# A nanobody against a bacterial acyltransferase

A lysine stands out from one face of UDP-3-O-(3-hydroxymyristoyl)glucosamine N-acyltransferase from a candidate division WOR-3 bacterium, offering a positive charge among tyrosines, isoleucines and asparagines. The binder in this study was a nanobody directed at that face. All structures and effects on binding were computed, reflecting a prediction model's judgment of each interface, and none was measured.

The target, possibly one domain of the enzyme: MGQGTKIDCLVHIGHNVKIGKNCIIIAQVGIGGSCKIGNSVILAGQVGVKDHIEIGDNSIVYAKSALFKSIPPNAKYSGIPARPHYEVLRVYSKIWHNAKQ

The starting nanobody: QVQLQESGGGLVQAGGSLRLSCAASGSIGIIYTMGWYRQAPGKLRELVAAINSYGSTYYADSVKGRFTISRDNAKNTVYLQMNSLKAEDTAVYYCNADILRGGDVGDYWGQGTQVTVSS

Modelled complex:
Amino acid sequence: MGQGTKIDCLVHIGHNVKIGKNCIIIAQVGIGGSCKIGNSVILAGQVGVKDHIEIGDNSIVYAKSALFKSIPPNAKYSGIPARPHYEVLRVYSKIWHNAKQ
Amino acid sequence: QVQLQESGGGLVQAGGSLRLSCAASGSIGIIYTMGWYRQAPGKLRELVAAINSYGSTYYADSVKGRFTISRDNAKNTVYLQMNSLKAEDTAVYYCNADILRGGDVGDYWGQGTQVTVSS
């Protein structure tokens, strides 16, 4: 676990996980085994991370998301399954628009 | 409630310079990442530059060497110095911040400022 990383309550970290410097891991995050978390990563509350994935430096996964695939550095992801955040927001907007029809 | 206000956009000749500013105000928690995105007509919004609370920076390849991001934590303000501007830099530029409030991290945006580069 790297220097300056802060981990909140009820976080599960699987075996062989490597976590970089200056990460913020908020409550009830679960990290599967053999993951590599880069530097300055933010995992918001209740995020789940599948085993054997890598999270690039400076990336953010927003609350209640599930990450099933590795993500590049400087990325913002959300949803279940997690995808680029602004793509997710656009899709949700379309879903609720269609639900009104 | 958090507000991000951009300024400094406008019309400039190719090869010229502009400096964008974005100030955060309101019920501000802890600001982790501040940055700039841009969106040209008919294109998706793209990340231009970002700076985290430790001073680490990121630049898109298309702007490296021409743009410089900086941050004044005392003023909760981020700056984008844009030099050697090209027509391809024409876009609406949006300020963005990732802010810890209420025990979790949220994504906040300004209204955008137009940058137009003429030949």

Residues are numbered sequentially along each chain, without an antibody numbering scheme. The lysine, target Lys76, met Asn96, Asp98 and Asp107 of the binder's CDR3 loop. Each candidate was made from the best design so far, called the parent, and compared with it.

## Tyr32 to Asp and Asp104 to Tyr

Binder Tyr32, in CDR1, lay against target Ile24 and Ile42, while Asp104, in CDR3, hydrogen-bonded to the backbone of target Gly45. Predicted affinity fell when both were replaced, and no reliable pose emerged. A charge beside the isoleucines or a bulky ring near the backbone could have been responsible.

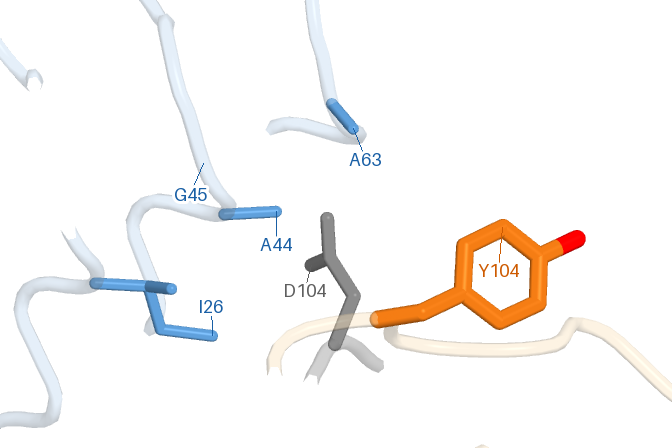
Asp104 to Tyr near target Ile26, Ala44, Gly45 and Ala63, with the old side chain gray, the new one orange and target residues blue. Dashes in these pictures mark polar contacts in a single prediction; the text goes by what most predictions agree on, which may be fewer bonds.

## Tyr54 to Pro

In CDR2, Tyr54 rested on target Asn22. With proline there, computed binding was essentially unchanged, and the parent was kept. Proline only grazed target Ser40, suggesting that the aromatic contact had contributed little.

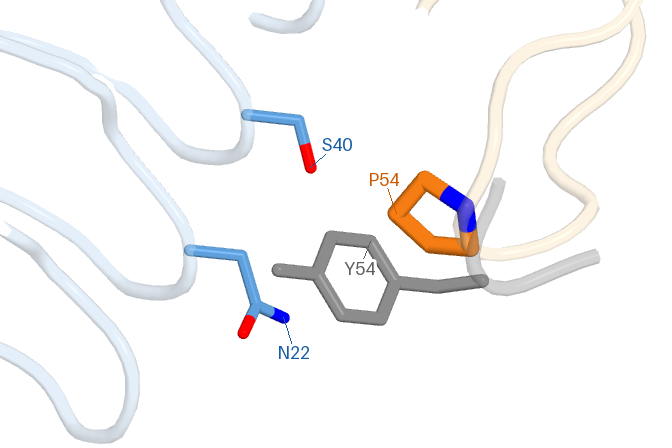
Tyr54 to Pro beside target Asn22 and Ser40.

## Val105 to Glu

Val105, in CDR3, packed against target Ile42. Glutamate was predicted to weaken binding, and the model could not place the nanobody with confidence. A carboxylate pressed against isoleucine would probably lose water without gaining a polar partner.

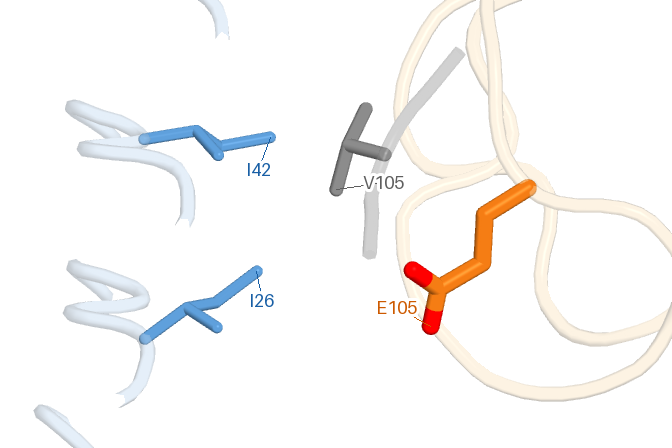
Val105 to Glu, laid onto the parent's pose, near target Ile26 and Ile42.

## Gly103 to Ala and Val105 to Asn

Gly103, in CDR3, brushed target Ile26, and Val105 covered target Ile42. Computed binding went down with this pair, leaving the pose uncertain. A polar amide seemed a poor match for isoleucine, although the alanine's share could not be separated here.

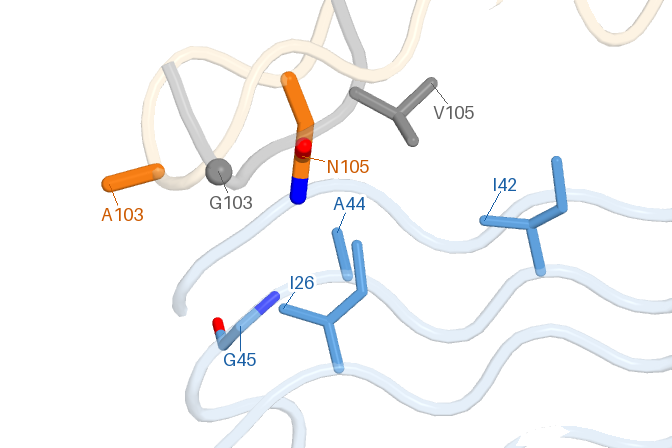
Val105 to Asn and Gly103 to Ala, laid onto the parent's pose, near target Ile26, Ile42, Ala44 and Gly45.

## Asp104 to Leu

This candidate changed only Asp104, the binder's link to the backbone of target Gly45. Predicted affinity fell, and no dependable pose was found. Leucine is branched like aspartate but nonpolar, so it may have been ill suited to lie beside exposed peptide groups.

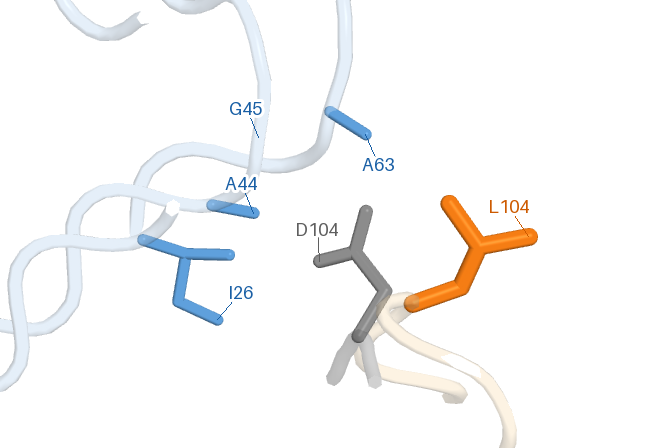
Asp104 to Leu among target Ile26, Ala44, Gly45 and Ala63.

## Tyr54 to Met and Val105 to Phe

Binder Tyr54 touched target Asn22, and Val105 touched target Ile42. Together the substitutions were predicted to weaken binding, with no convincing arrangement of the chains. Since position 54 had tolerated proline, suspicion fell on phenylalanine, which was perhaps too large for valine's space.

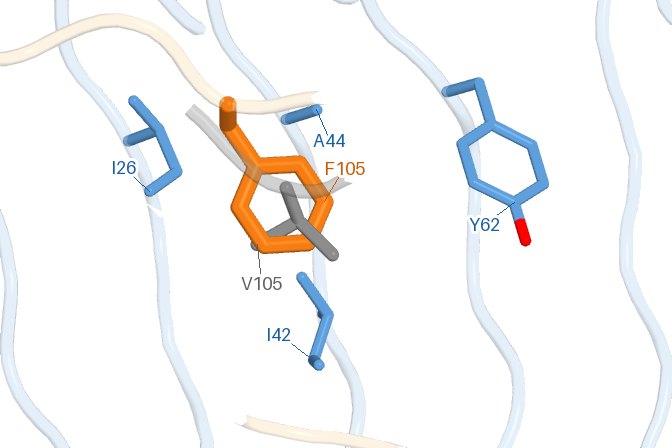
Val105 to Phe near target Ile26, Ile42, Ala44 and Tyr62.

## Asp104 to Asn

Here the aspartate bonded to target Gly45 became its neutral amide. Predicted affinity held level, and the parent stayed. Asparagine made the same backbone hydrogen bond, suggesting that a small polar group sufficed and the charge was dispensable.

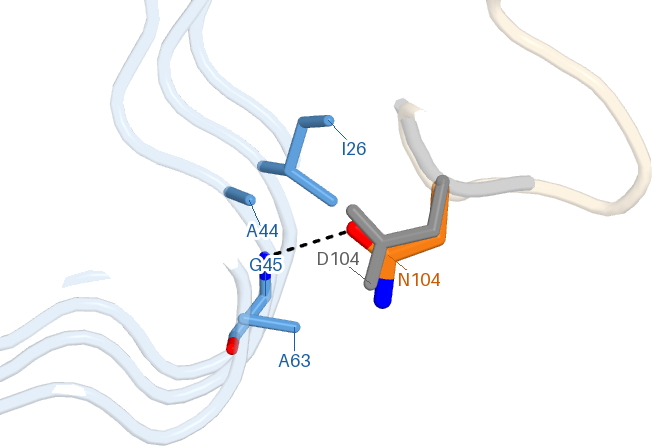
Asp104 to Asn among target Ile26, Ala44, Gly45 and Ala63.

## Tyr58 to Gln and Asp107 to Leu

Binder Tyr58, in CDR2, leaned on target Asn74. Asp107 packed against target Tyr62, hydrogen-bonded to it and to target Tyr86, and formed a salt bridge with Lys76. Computed binding stayed about the same, so neither substitution was kept.

Gln58 scarcely reached Asn74, Leu107 retained only the packing on Tyr62, and binder Asn96 lost its bond to Lys76. Either these polar contacts were worth less than they appeared, or the substitutions offset each other.

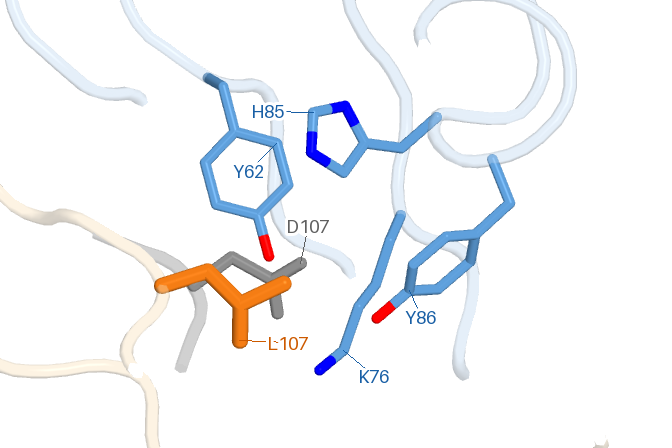
Asp107 to Leu among target Tyr62, Lys76, His85 and Tyr86.

## Asp104 to Met and Asp107 to Leu

These binder aspartates engaged different spots on the target, the first Gly45 and the second Tyr62, Lys76 and Tyr86. Replacing both lowered predicted affinity and left the binding mode unresolved. Leu107 had just been tolerated in another pairing, so a nonpolar residue at 104 was the likelier cause.

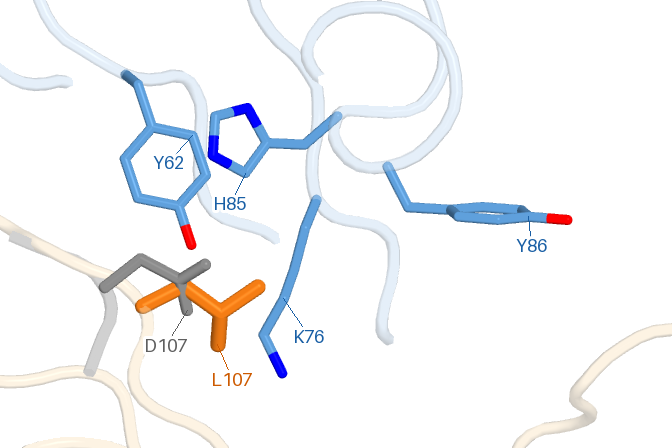
Asp107 to Leu with target Tyr62, Lys76, His85 and Tyr86.

## Gly103 to Ala

Gly103, in glancing contact with target Ile26, was now changed alone. No appreciable change in binding was predicted, and the parent was retained. Alanine skimmed target Ile26 and Gly45, binder Val105 shifted from Ile42 to Tyr62, and Asp104 lost its bond to Gly45.

That bond was apparently not essential in itself. The result also pointed to Asn105 as the liability in the earlier pairing with this alanine.

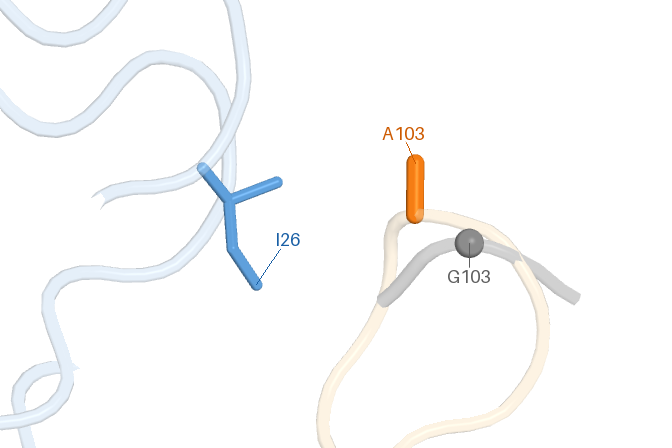
Gly103 to Ala beside target Ile26.

## Asp98 to Leu and Asp104 to Asn

Binder Asp98 packed on target Ile60, hydrogen-bonded to Tyr62 and paired with the charge of Lys76, while Asp104 bonded to Gly45. Computed binding went down, and the pose became unreliable. Because Asn104 alone had been neutral, the loss probably arose at 98, where leucine could satisfy neither the hydroxyl nor the lysine.

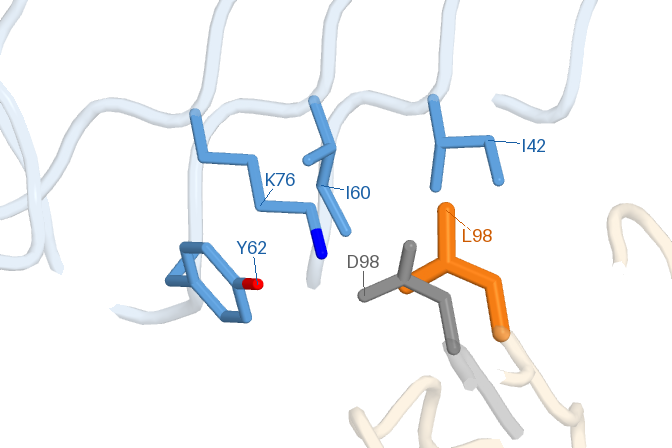
Asp98 to Leu among target Ile42, Ile60, Tyr62 and Lys76.

## Ser53 to Arg and Tyr58 to Asn

Both positions lay in CDR2, where Ser53 had no lasting target contact and Tyr58 rested on target Asn74. Predicted affinity rose sharply, and this candidate became the parent.

Arg53 likewise made no steady contact, and the binder's new Asn58 still packed on Asn74. Binder Ser56 gained a hydrogen bond to the target's own Asn58, and Val105 added packing on Tyr62. The smaller residue at 58 may have let the loop settle closer, but neither substitution was tested alone.

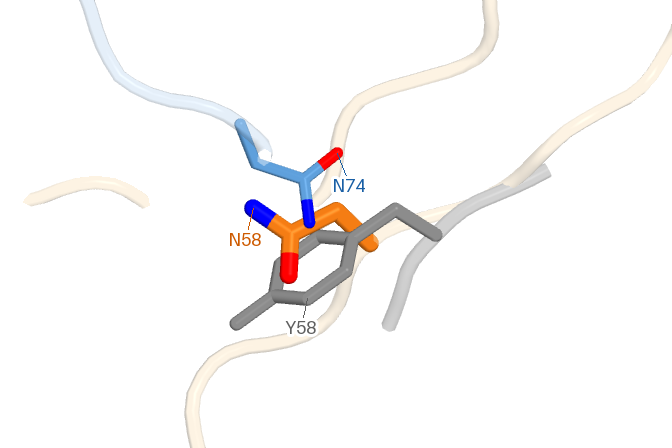
Binder Tyr58 to Asn beside target Asn74.

## Val105 to Tyr

In the new parent, Val105 touched both Ile42 and Tyr62 of the target. Tyrosine was predicted to weaken binding greatly, and no credible pose remained. Like phenylalanine before it, the ring probably overfilled a space suited to a compact hydrophobic group.

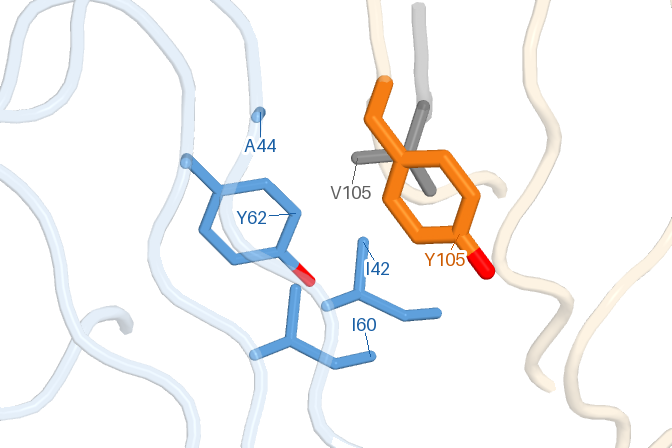
Val105 to Tyr among target Ile42, Ala44, Ile60 and Tyr62.

## Tyr54 to Thr and Asp98 to Phe

Binder Tyr54 lay on target Asn22, and Asp98 engaged target Ile60, Tyr62 and Lys76. Computed binding dropped steeply, with no trustworthy placement of the nanobody. Removal of the carboxylate at 98 was again the more plausible cause, though a contribution from threonine could not be excluded.

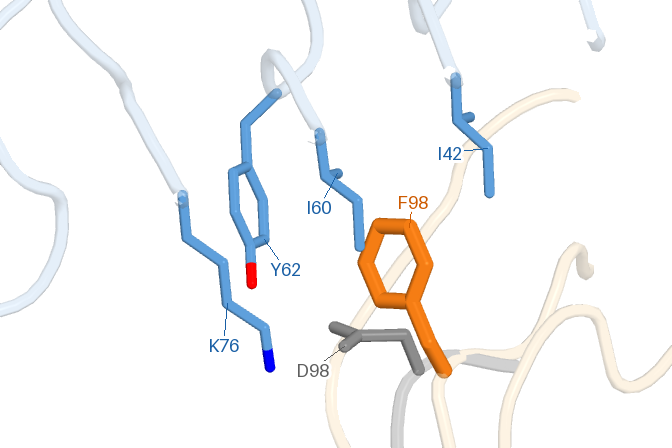
Asp98 to Phe among target Ile42, Ile60, Tyr62 and Lys76.

## Asn52 to Phe and Gly103 to Arg

Binder Asn52, in CDR2, hydrogen-bonded to target Asn58, and Gly103 lightly touched target Ile26. The pair was predicted to strengthen binding, and both substitutions passed into the next parent.

Phe52 lay across target Asn58 and Asn74, while Arg103 packed against target Asp8 and formed a salt bridge with it. Binder Tyr54 gained contact with Ser40, and Asp104 left Ile26 and Gly45. The broad ring and the new charge pair could each have helped.

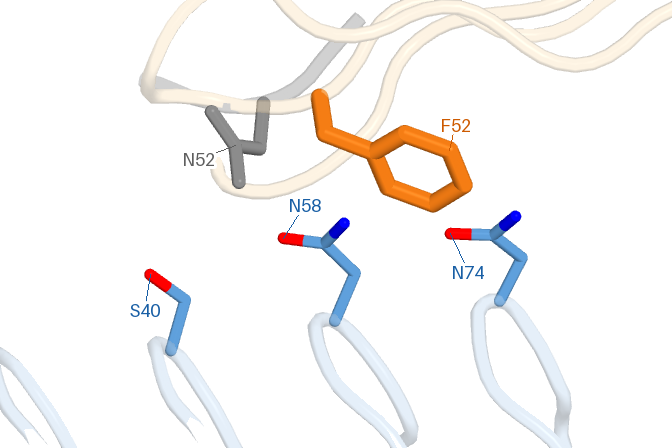
Asn52 to Phe near target Ser40, Asn58 and Asn74.

## Asn58 to Tyr and Arg103 to Gly

This candidate restored two starting residues, replacing binder Asn58, on target Asn74, and Arg103, paired with target Asp8. Predicted affinity fell heavily. Tyr58 still packed on Asn74, but Gly103 merely brushed Ile26, and the salt bridge was gone. Binder Tyr54 also lost Ser40, and Leu100 lost Ile24. The result supported at least one of the earlier substitutions without distinguishing them.

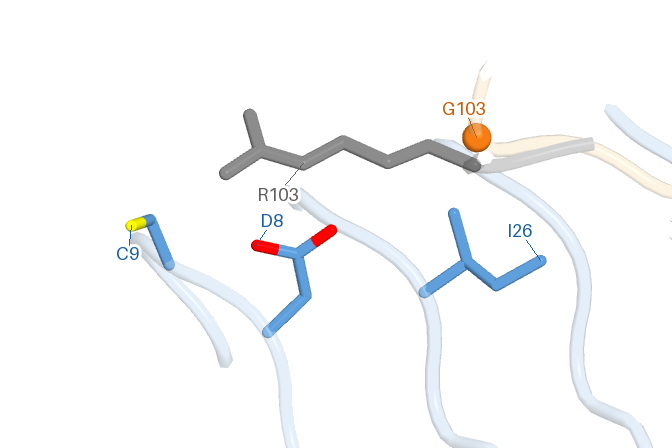
Arg103 to Gly near target Asp8, Cys9 and Ile26.

## Leu100 to Asp

Leu100, in CDR3, sat against target Ile24. With aspartate there, computed binding went far down and the model settled on no firm pose. As with glutamate at 105, the likely fault was a charge placed on the isoleucine patch.

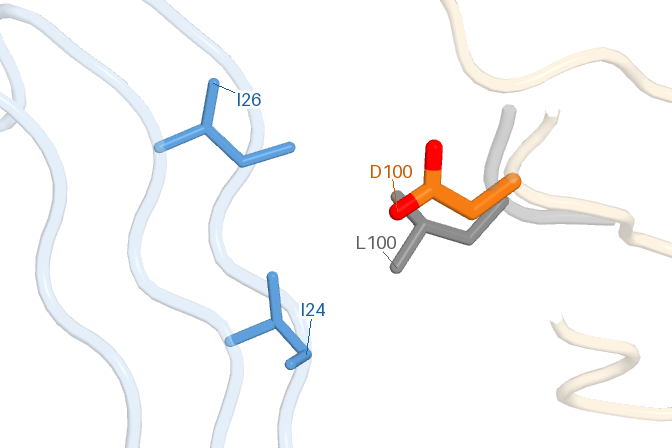
Leu100 to Asp, laid onto the parent's pose, near target Ile24 and Ile26.

## Thr33 to Gln

Thr33, in CDR1, made marginal contact with target Ile60. Glutamine raised predicted affinity and was carried forward. It only just reached target Lys76, and binder Tyr32 lost a hydrogen bond to the backbone of target Asn22. These contacts did not explain the gain.

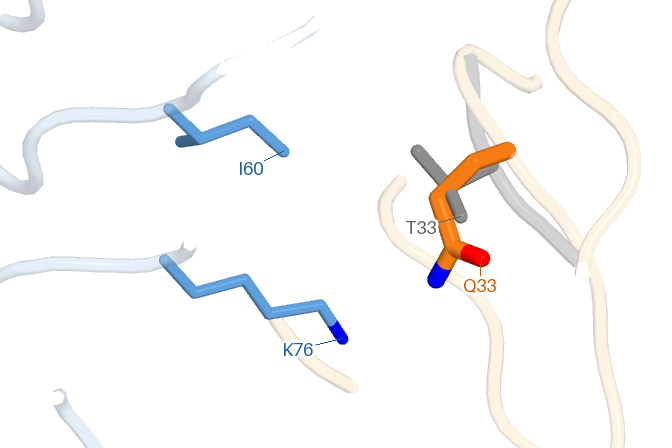
Thr33 to Gln near target Ile60 and Lys76.

## Phe52 to Tyr and Arg103 to Lys

Binder Phe52 covered target Asn58 and Asn74, and Arg103 bridged to target Asp8. Computed binding went down with these conservative substitutions. Tyr52 packed on target Ser40 and Ile42 instead, and Lys103 found no stable partner. The added hydroxyl may have displaced the ring, or lysine may have lacked the reach of arginine's guanidinium.

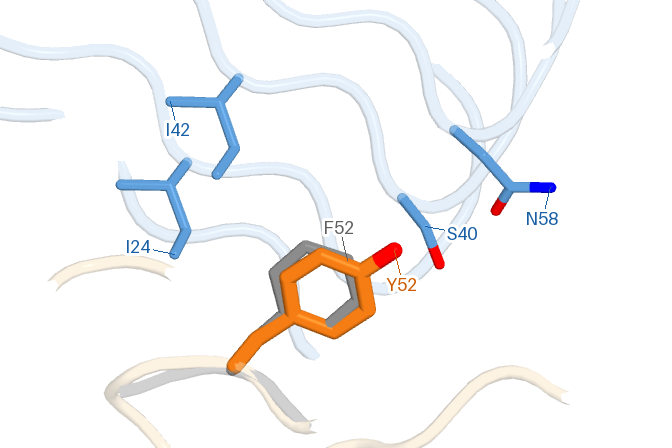
Phe52 to Tyr, with the parent laid onto the new pose, near target Ile24, Ser40, Ile42 and Asn58.

## What the target asks of a binder

The best design was the Thr33 to Gln candidate, which also carried Asn52 to Phe, Ser53 to Arg, Tyr58 to Asn and Gly103 to Arg. Its predicted affinity stood far above that of the starting nanobody, and its interface was modelled with confidence.

Its sequence: QVQLQESGGGLVQAGGSLRLSCAASGSIGIIYQMGWYRQAPGKLRELVAAIFRYGSTNYADSVKGRFTISRDNAKNTVYLQMNSLKAEDTAVYYCNADILRGRDVGDYWGQGTQVTVSS

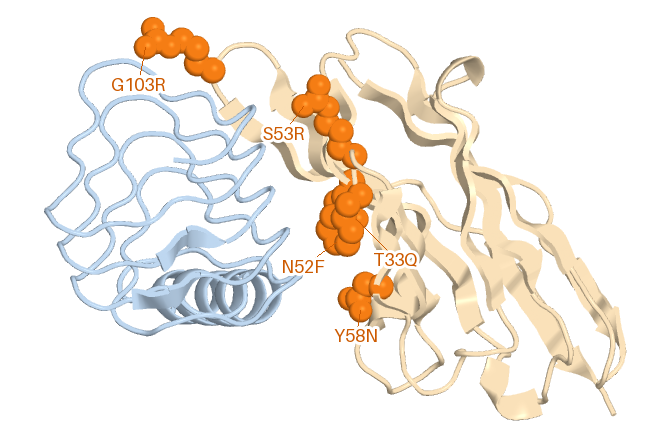
The final complex, with the target pale blue, the binder pale orange and side chains that differ from the start as orange spheres.

The predictions favored a nonpolar cover for target Ile24, Ile42 and Ile60, supplied by binder Tyr32, Leu100 and a compact Val105. Beside it they favored a carboxylate at 98, facing target Tyr62 and Lys76. Binder Asn96 and Asp107 also met the lysine, though Asp107 appeared more replaceable. Framework Tyr37 and Trp109 packed on target Tyr86, and Leu44 on Arg90, but these were never varied.

At the edges, the favored design had Arg103 against target Asp8, and Phe52 and binder Asn58 against the target's asparagines, with Arg53 nearby. These arrived in pairs, so individual credit remained uncertain. Glutamine was preferred to threonine at 33 for no evident reason.

The predictions argued against acidic residues on the isoleucine patch, polar or aromatic residues at 105, and hydrophobic replacements for Asp98 or the small polar residue at 104.